# Shaping a minibinder for a cupin barrel protein

The target is a Cupin 2 conserved barrel domain-containing protein from Actinomycetes, possibly just one domain of it.

Target sequence: MESISLNELAAEKLTEAKQSHSGRAAHTIHGGHTHELRQTVMALLADHDLSEHDSPGEATLQVLQGHVRLTTADDAWDGKTGDYVAIPRTRHALHAVQDSVVMLTVLKDQPGAH

Starting binder: SEEEFERIAKELEAVLEEYQKTGSKALLQRAQELLNQLREMAKAGVGVYDYEWYRTLFDLYTGIPQ

Folding the sequences together gives this model.
């Protein structure tokens, strides 16, 4: 049984992001080639973003700390600490309204999956 | 081969972690080279679904969209 504290990890990643020239710090907590489920925690400083992406699979976002905005062509969602959203299978972007930490969960696409 | 894809992907993960710790431009260049190799393998039909994840992971760690 493997476990980590998401609260402690979030605090660590936020500190690392503040020391980084890129304004971000990430850590994959579950994943790799042998797993279909992928989970990455990312800190993102205020006014930094992830550019528009196609989804690599079924995905959800949990806001561990802060305030982010998830956008698509026709919709926008504001998420704050403790909030959750299912990420649509369309192109989307993520913006940090304030210093934030999120967890991205992806079930990657598979052969024969629809 | 899938074995070759796996080796490259594992190295990419390790290089991205080290880049994040150090900010090394050489490590960023290495990570980009590894991602490009995975892309070419996916074009050839090897690791097609995994490639999209590693492209996303690269952007998460670096802020550089592909």

All structures and binding changes here are a computational model's predictions, not experimental observations.

## The binder's helices against the barrel

Problem: The starting binder is the first template, the best design so far. What do T56W and D59Y, both in its helix 3, do?

Solution: Predicted binding is weaker, so the template stays. Binder T56 touches target P56, while tryptophan also reaches H53, L104 and V106. Binder Y59 trades the aspartate's hydrogen bond to target H53 for packing on L50 and hydrogen bonding to S51, which binder P65 leaves. These broader contacts do not explain the setback.

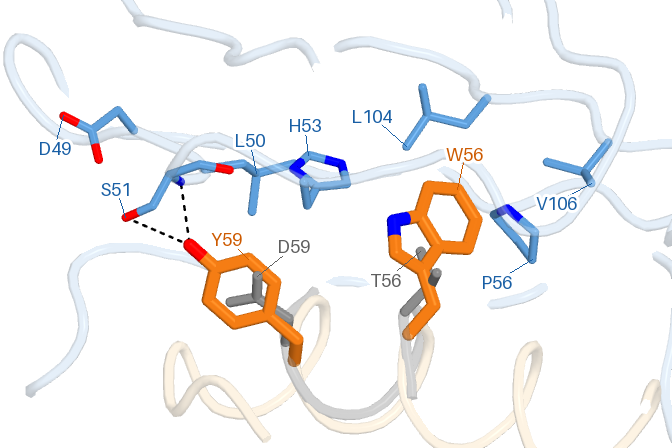
D59Y and T56W near target L50, S51, H53, P56, L104 and V106, with old side chains gray, new ones orange and target residues blue. Each close-up shows one of several predicted models, with close polar atoms joined by dashes; the text follows the consensus of the predictions, so the two can differ.

Problem: How does the binder fare with E13K in helix 1 and E52A and Y54H in helix 3?

Solution: The mutations are predicted to be deleterious and are dropped. Binder K13 gains packing on target T28, and A52 still meets target P56. However, H54 loses the tyrosine's light touch on target G32 and H33, and binder E17 loses its hydrogen bond to target H27. Either loss could contribute.

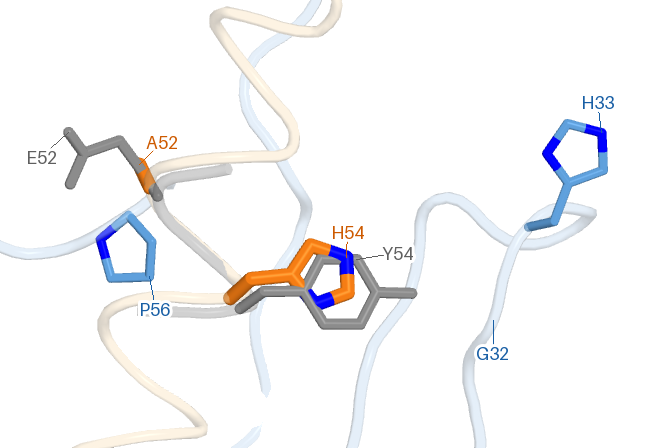
E52A and Y54H with target G32, H33 and P56.

Problem: What follows from Q20K in helix 1 with Y49N and T56I in helix 3?

Solution: By the model, this variant is far less likely to bind, and it has no reliable placement. In the template, binder Q20 lies against target A25 and A26 and hydrogen-bonds to the A26 backbone, which lysine may do poorly. Binder Y49 on target D109 to P111 and T56 on target P56 change too, so the cause is unresolved.

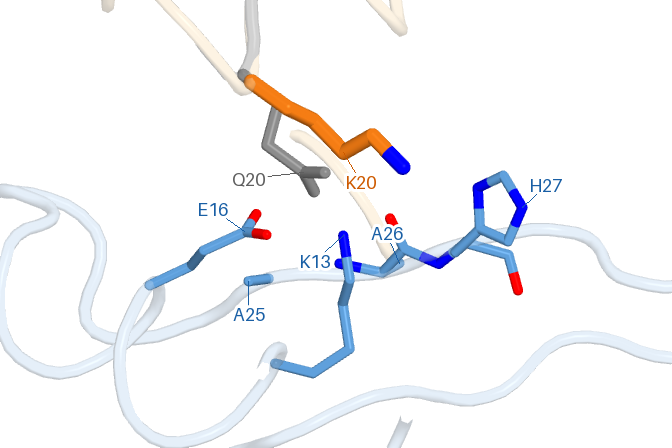
Q20K, overlaid on the template's pose, near target A25, A26 and H27.

Problem: What is the effect of E2N in helix 1 with L57N and Y61D in helix 3?

Solution: Predicted binding is much weaker, and the model cannot settle on a complex. Binder E2 has no stable contact to lose, but L57 grazes target T28 and T40, and Y61 rests on target A26 while hydrogen-bonding to the T28 backbone. Small polar replacements probably cover these strands poorly.

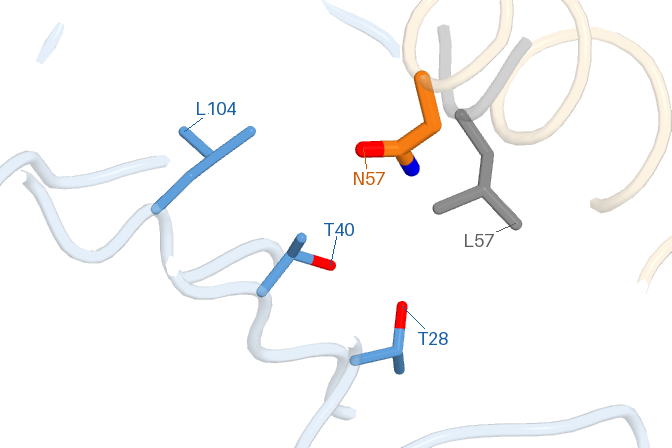
L57N, overlaid on the template's pose, with target T28, T40 and L104.

Problem: What happens when T56W and D59Y are joined by W53Y in helix 3?

Solution: Predicted binding is stronger, and this variant becomes the template. Binder W53 lies on target R38 and V106, whereas Y53 lies on R38 and P56. Binder W56 covers target P56, L104 and V106, and Y59 packs on target L50 and hydrogen-bonds to R24 and S51.

Only W53Y separates this variant from the first, so it makes the difference in this setting. Tryptophans one helical turn apart may crowd each other, with tyrosine leaving room for W56.

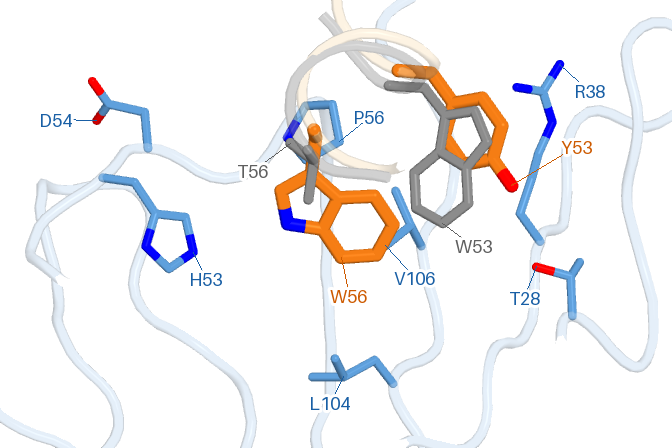
W53Y and T56W with target R38, P56, L104 and V106.

Problem: How do Y53Q in helix 3 and G63D in the following loop compare with the template?

Solution: The pair is predicted to be harmful and is not kept. Binder Q53 hydrogen-bonds to the target P56 backbone and touches K108, but leaves R38. Although D63 forms a salt bridge with target R24, binder D50 loses its bridge to target R38. An aromatic ring may support that arginine better than glutamine does.

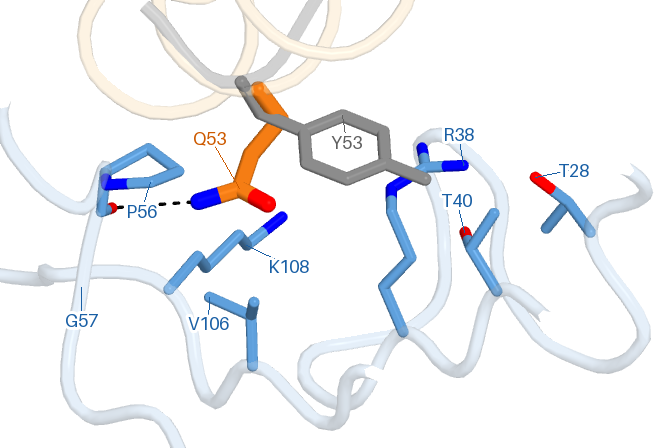
Y53Q near target R38, P56 and K108.

## Helix 3 and the strand surface

Problem: What do Y49D, E52I and L60N do together?

Solution: They are predicted to be strongly deleterious, leaving no dependable binding arrangement. In the template, binder L60 sits on target T40, L50 and L104, a largely nonpolar patch where an amide would probably lack partners. Y49's packing on target D109 to P111 and E52's faint contact with target P56 are also at stake.

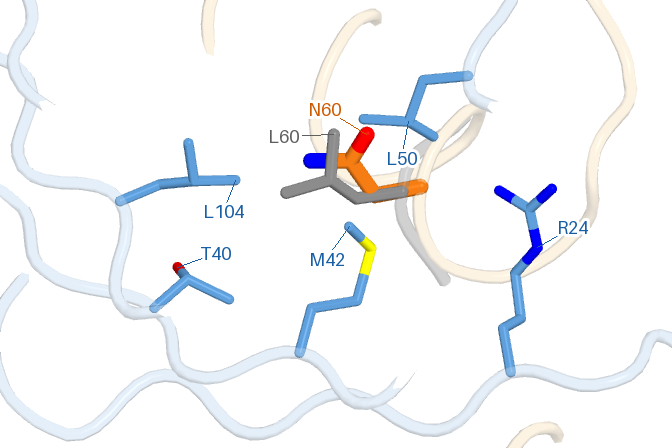
L60N, overlaid on the template's pose, with target T40, M42, L50 and L104.

Problem: What comes of L60F and T62N in helix 3 with E6I in helix 1?

Solution: Predicted binding is far weaker. Binder F60 keeps target T40 and L50 but exchanges L104 for M42, suggesting that a rigid ring fits differently from leucine. I6 touches target H33 as the glutamate does, and N62 brushes target S22 but no longer R24. Such modest shifts do not fully explain so large a drop.

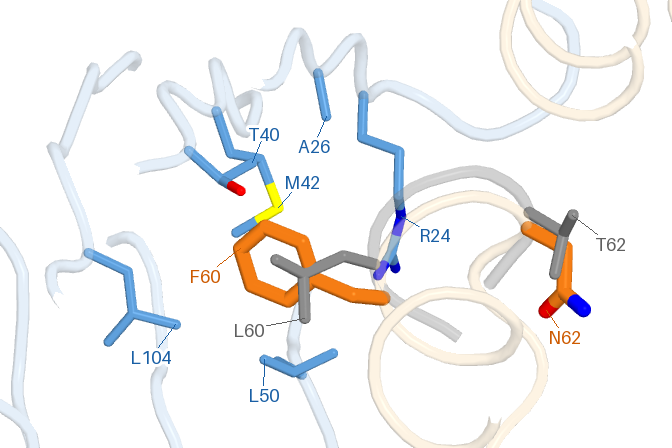
L60F and T62N near target R24, T40, M42, L50 and L104.

Problem: How does the run of mutations Y59R, L60W and Y61N fare?

Solution: The model finds binding much less likely and gives no trustworthy pose. The template's Y59 engages target R24, L50 and S51, its L60 covers the nonpolar patch, and its Y61 meets target A26 and T28. Losing both tyrosines while enlarging the residue between them plausibly spoils the fit.

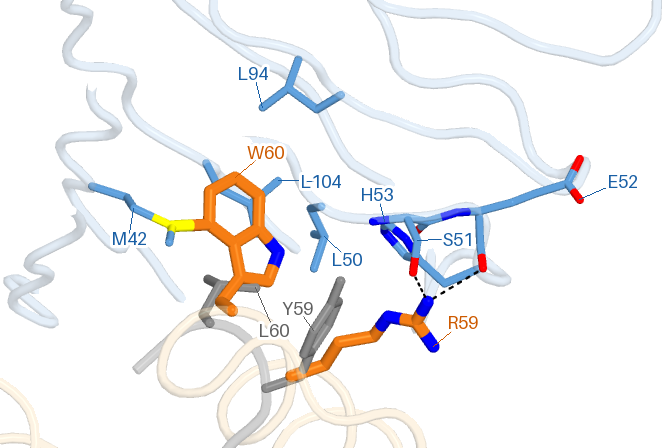
L60W and Y59R with target M42, L50, S51 and L104.

Problem: What about Y61F, paired with E6Q in helix 1?

Solution: The pair is predicted to be neutral, and the template is unchanged. Binder Q6 stays on target H33. Lacking a hydroxyl, F61 gives up hydrogen bonding to target T28 but packs on A26 and H27. The ring therefore seems to matter more than the hydroxyl.

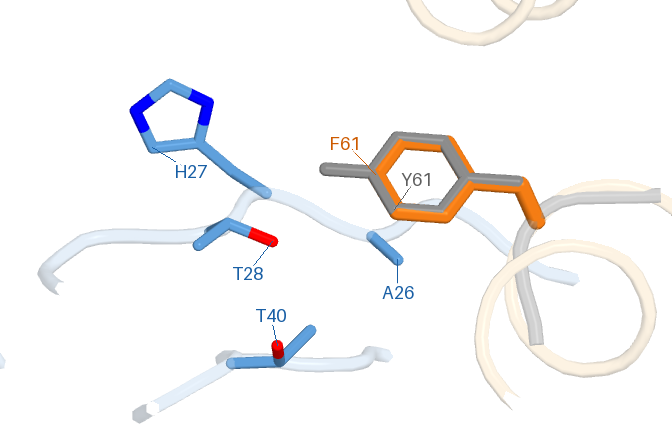
Y61F beside target A26, H27 and T28.

Problem: What results from Y53W and W56I, with G47S in the loop before helix 3?

Solution: The set is predicted to be very harmful, with no convincing complex. Binder G47 has no lasting target contact, but Y53 and W56 together span target R38, P56, L104 and V106. Isoleucine is hydrophobic yet probably too short to replace W56, and the larger W53 does not compensate.

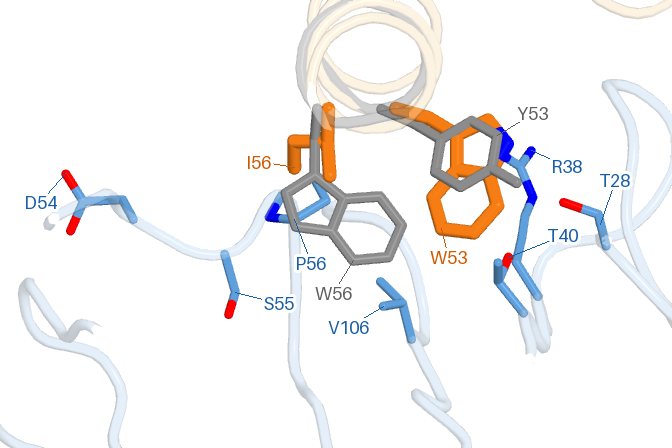
Y53W and W56I, overlaid on the template's pose, near target R38, P56 and V106.

## The start of helix 3 and the target's loops

Problem: How does the binder respond to Y49S and E52Y?

Solution: These mutations are predicted to be beneficial, and both enter the template. Binder S49 gives up the tyrosine's packing on target D109 to P111, only skimming D109. Y52 grazes target P56, as the glutamate does. The gains lie elsewhere, as binder F5 and D50 now pack on target H33 and D50 hydrogen-bonds to it. The binder may settle differently, though neither mutation can be credited alone.

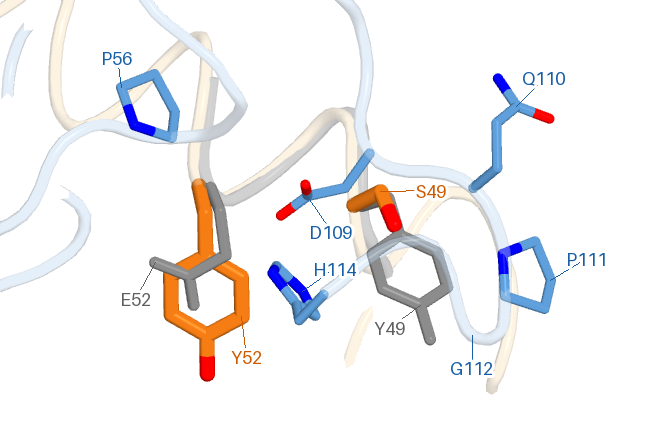
Y49S and E52Y with target P56, D109, Q110 and P111.

Problem: What is the outcome of D50Y with L57N?

Solution: Predicted binding is much weaker, and the binder's position becomes uncertain. Binder D50 forms salt bridges with target R38 and K108 besides engaging H33, and uncharged tyrosine cannot reproduce those bridges. However, L57N, beside target T28 and T40, appears in an earlier poor variant too and may share the blame.

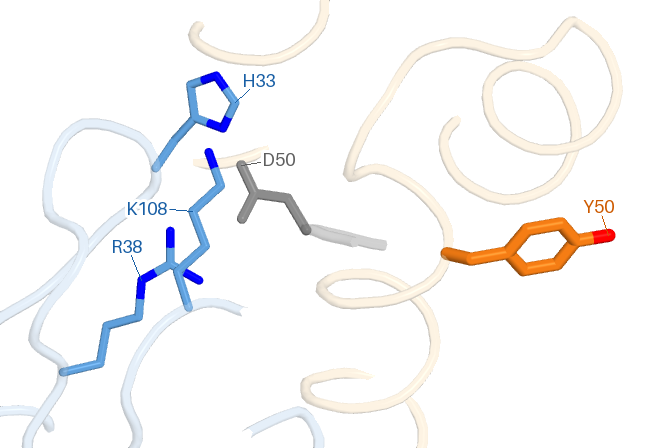
D50Y, overlaid on the template's pose, with target H33, R38 and K108.

## Helix 1 and both sides of helix 3

Problem: What do E2A and E13I in helix 1 do alongside L57F?

Solution: By the model, the variant is less likely to bind. Binder A2 cannot keep the glutamate's hydrogen bond to target H33. I13 packs on target G32, while F57 skims T28 and leaves T40. Binder Y54 gains a hold on target H33, but E17, D50 and Y59 lose hydrogen bonds to target H27, H33 and R24, respectively. The added packing apparently does not repay those losses.

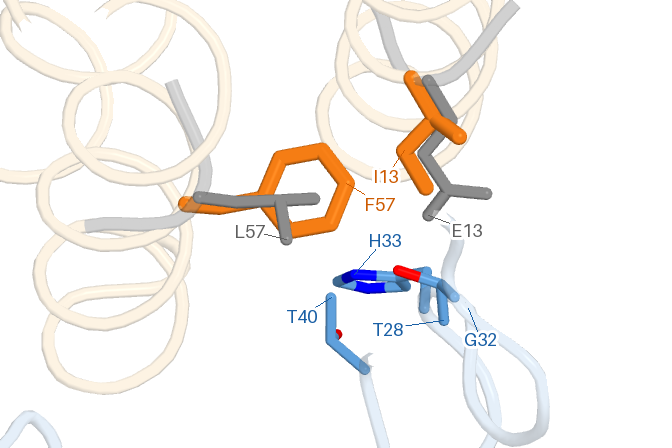
E13I and L57F near target T28, G32, H33 and T40.

Problem: How do E3K and L16M in helix 1 fare with the loop mutation G47S?

Solution: The combination is predicted to be helpful and becomes the template. Binder positions 3 and 16 have no persistent target contact before or after. S47 now brushes target H33, and binder L57 packs on target T40. These small changes explain little, and the benefit may be indirect.

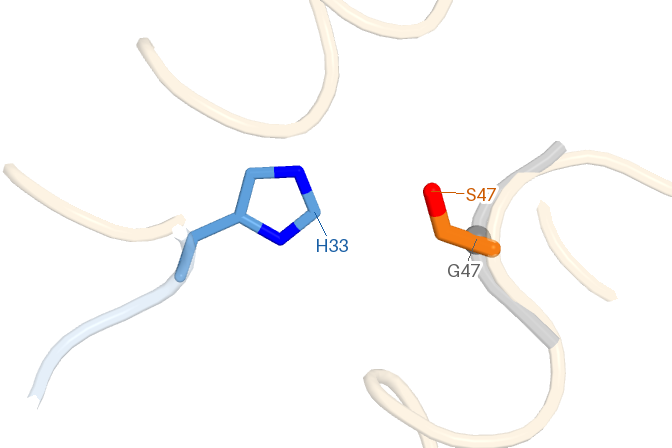
G47S beside target H33.

Problem: What happens when S49Y, Y53W and W56T restore the starting residues at these positions?

Solution: Predicted binding is far weaker. Binder Y49 spreads over target K108 to P111 and W53 adds target V106, but T56 retains only P56, giving up L104 and V106. Binder F5 and D50 also leave target H33. The result fits the idea that W56's reach and the H33 contacts outweigh packing near the target's tail.

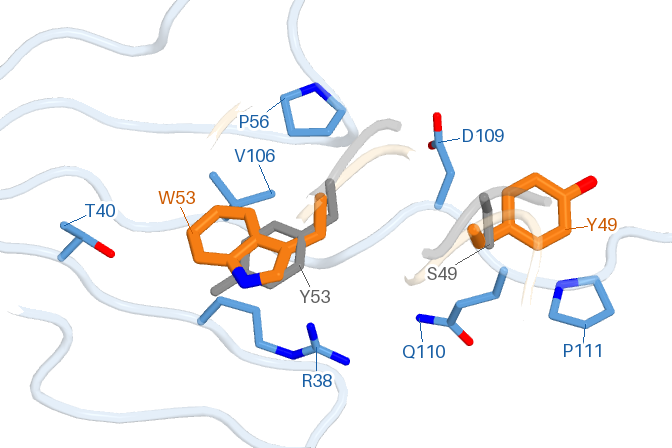
Y53W and S49Y with target R38, V106, D109, Q110 and P111.

Problem: What is the effect of F5H and E17F in helix 1 with G63E in the closing loop?

Solution: They are predicted to be highly deleterious. Binder H5 adds a hydrogen bond to target H33, and E63 forms a salt bridge with target R24. F17, however, replaces a hydrogen bond to target H27 with packing. Binder D50, Y53 and L57 also stop packing on target H33, P56 and T40, respectively, suggesting that helix 3 sits less snugly.

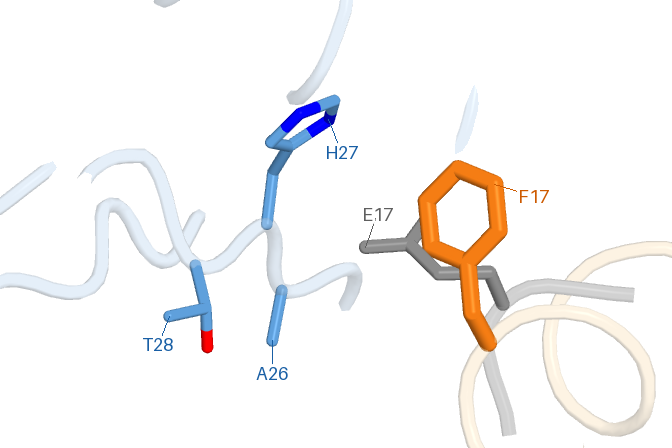
E17F with target A26, H27 and T28.

Problem: How does Q37K in helix 2 fare with V48E and Y53F in helix 3?

Solution: Predicted binding is weaker, so the template stands. Binder positions 37 and 48 remain without steady target contacts, and F53 meets target R38 and P56 as tyrosine does. Binder S49 gains a hydrogen bond to the target D109 backbone, but D50 loses its salt bridge with target K108. The new E48 might compete for that lysine, though no mutation is tested alone.

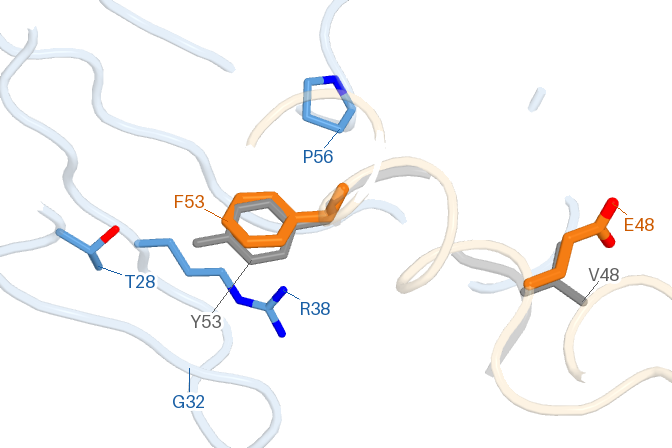
Y53F and V48E near target G32, R38 and P56.

## What this target wants from a binder

The best design carries E3K, L16M, G47S, Y49S, E52Y, W53Y, T56W and D59Y. Its modelled interface is confident, and its predicted binding is much stronger than the starting binder's.

Final binder: SEKEFERIAKELEAVMEEYQKTGSKALLQRAQELLNQLREMAKAGVSVSDYYYYRWLFYLYTGIPQ

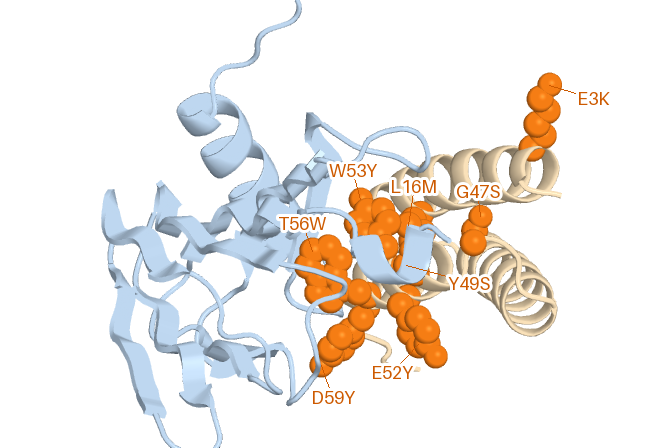
The final complex, with the target pale blue, the binder pale orange and side chains that differ from the start as orange spheres.

The predictions favor a largely aromatic and hydrophobic face on binder helix 3. W56 reaches target P56, L104 and V106, paired with the smaller Y53 on target R38 and P56. Leucine suits binder position 57, against target T40, and position 60, against target T40, M42, L50 and L104. Binder Y59 joins packing on target L50 with hydrogen bonds to R24 and S51. Position 61 appears to need a ring over target A26 and H27, either tyrosine or phenylalanine.

Around that face, the model favors an acidic binder D50 for target R38 and K108, with F5, E6, D50 and Y54 gathered around target H33. Binder E17 and Q20 supply hydrogen bonds to target H27 and A26, respectively.

Although most mutations are tested only in groups, the predictions argue against tryptophans at both binder positions 53 and 56, shrinking W56, small polar residues at 57, 60 or 61, bulky rings at 60, and removing the charge at 50. Neither a salt bridge from position 63 to target R24 nor broad packing from position 49 is enough to improve predicted binding when other contacts are lost.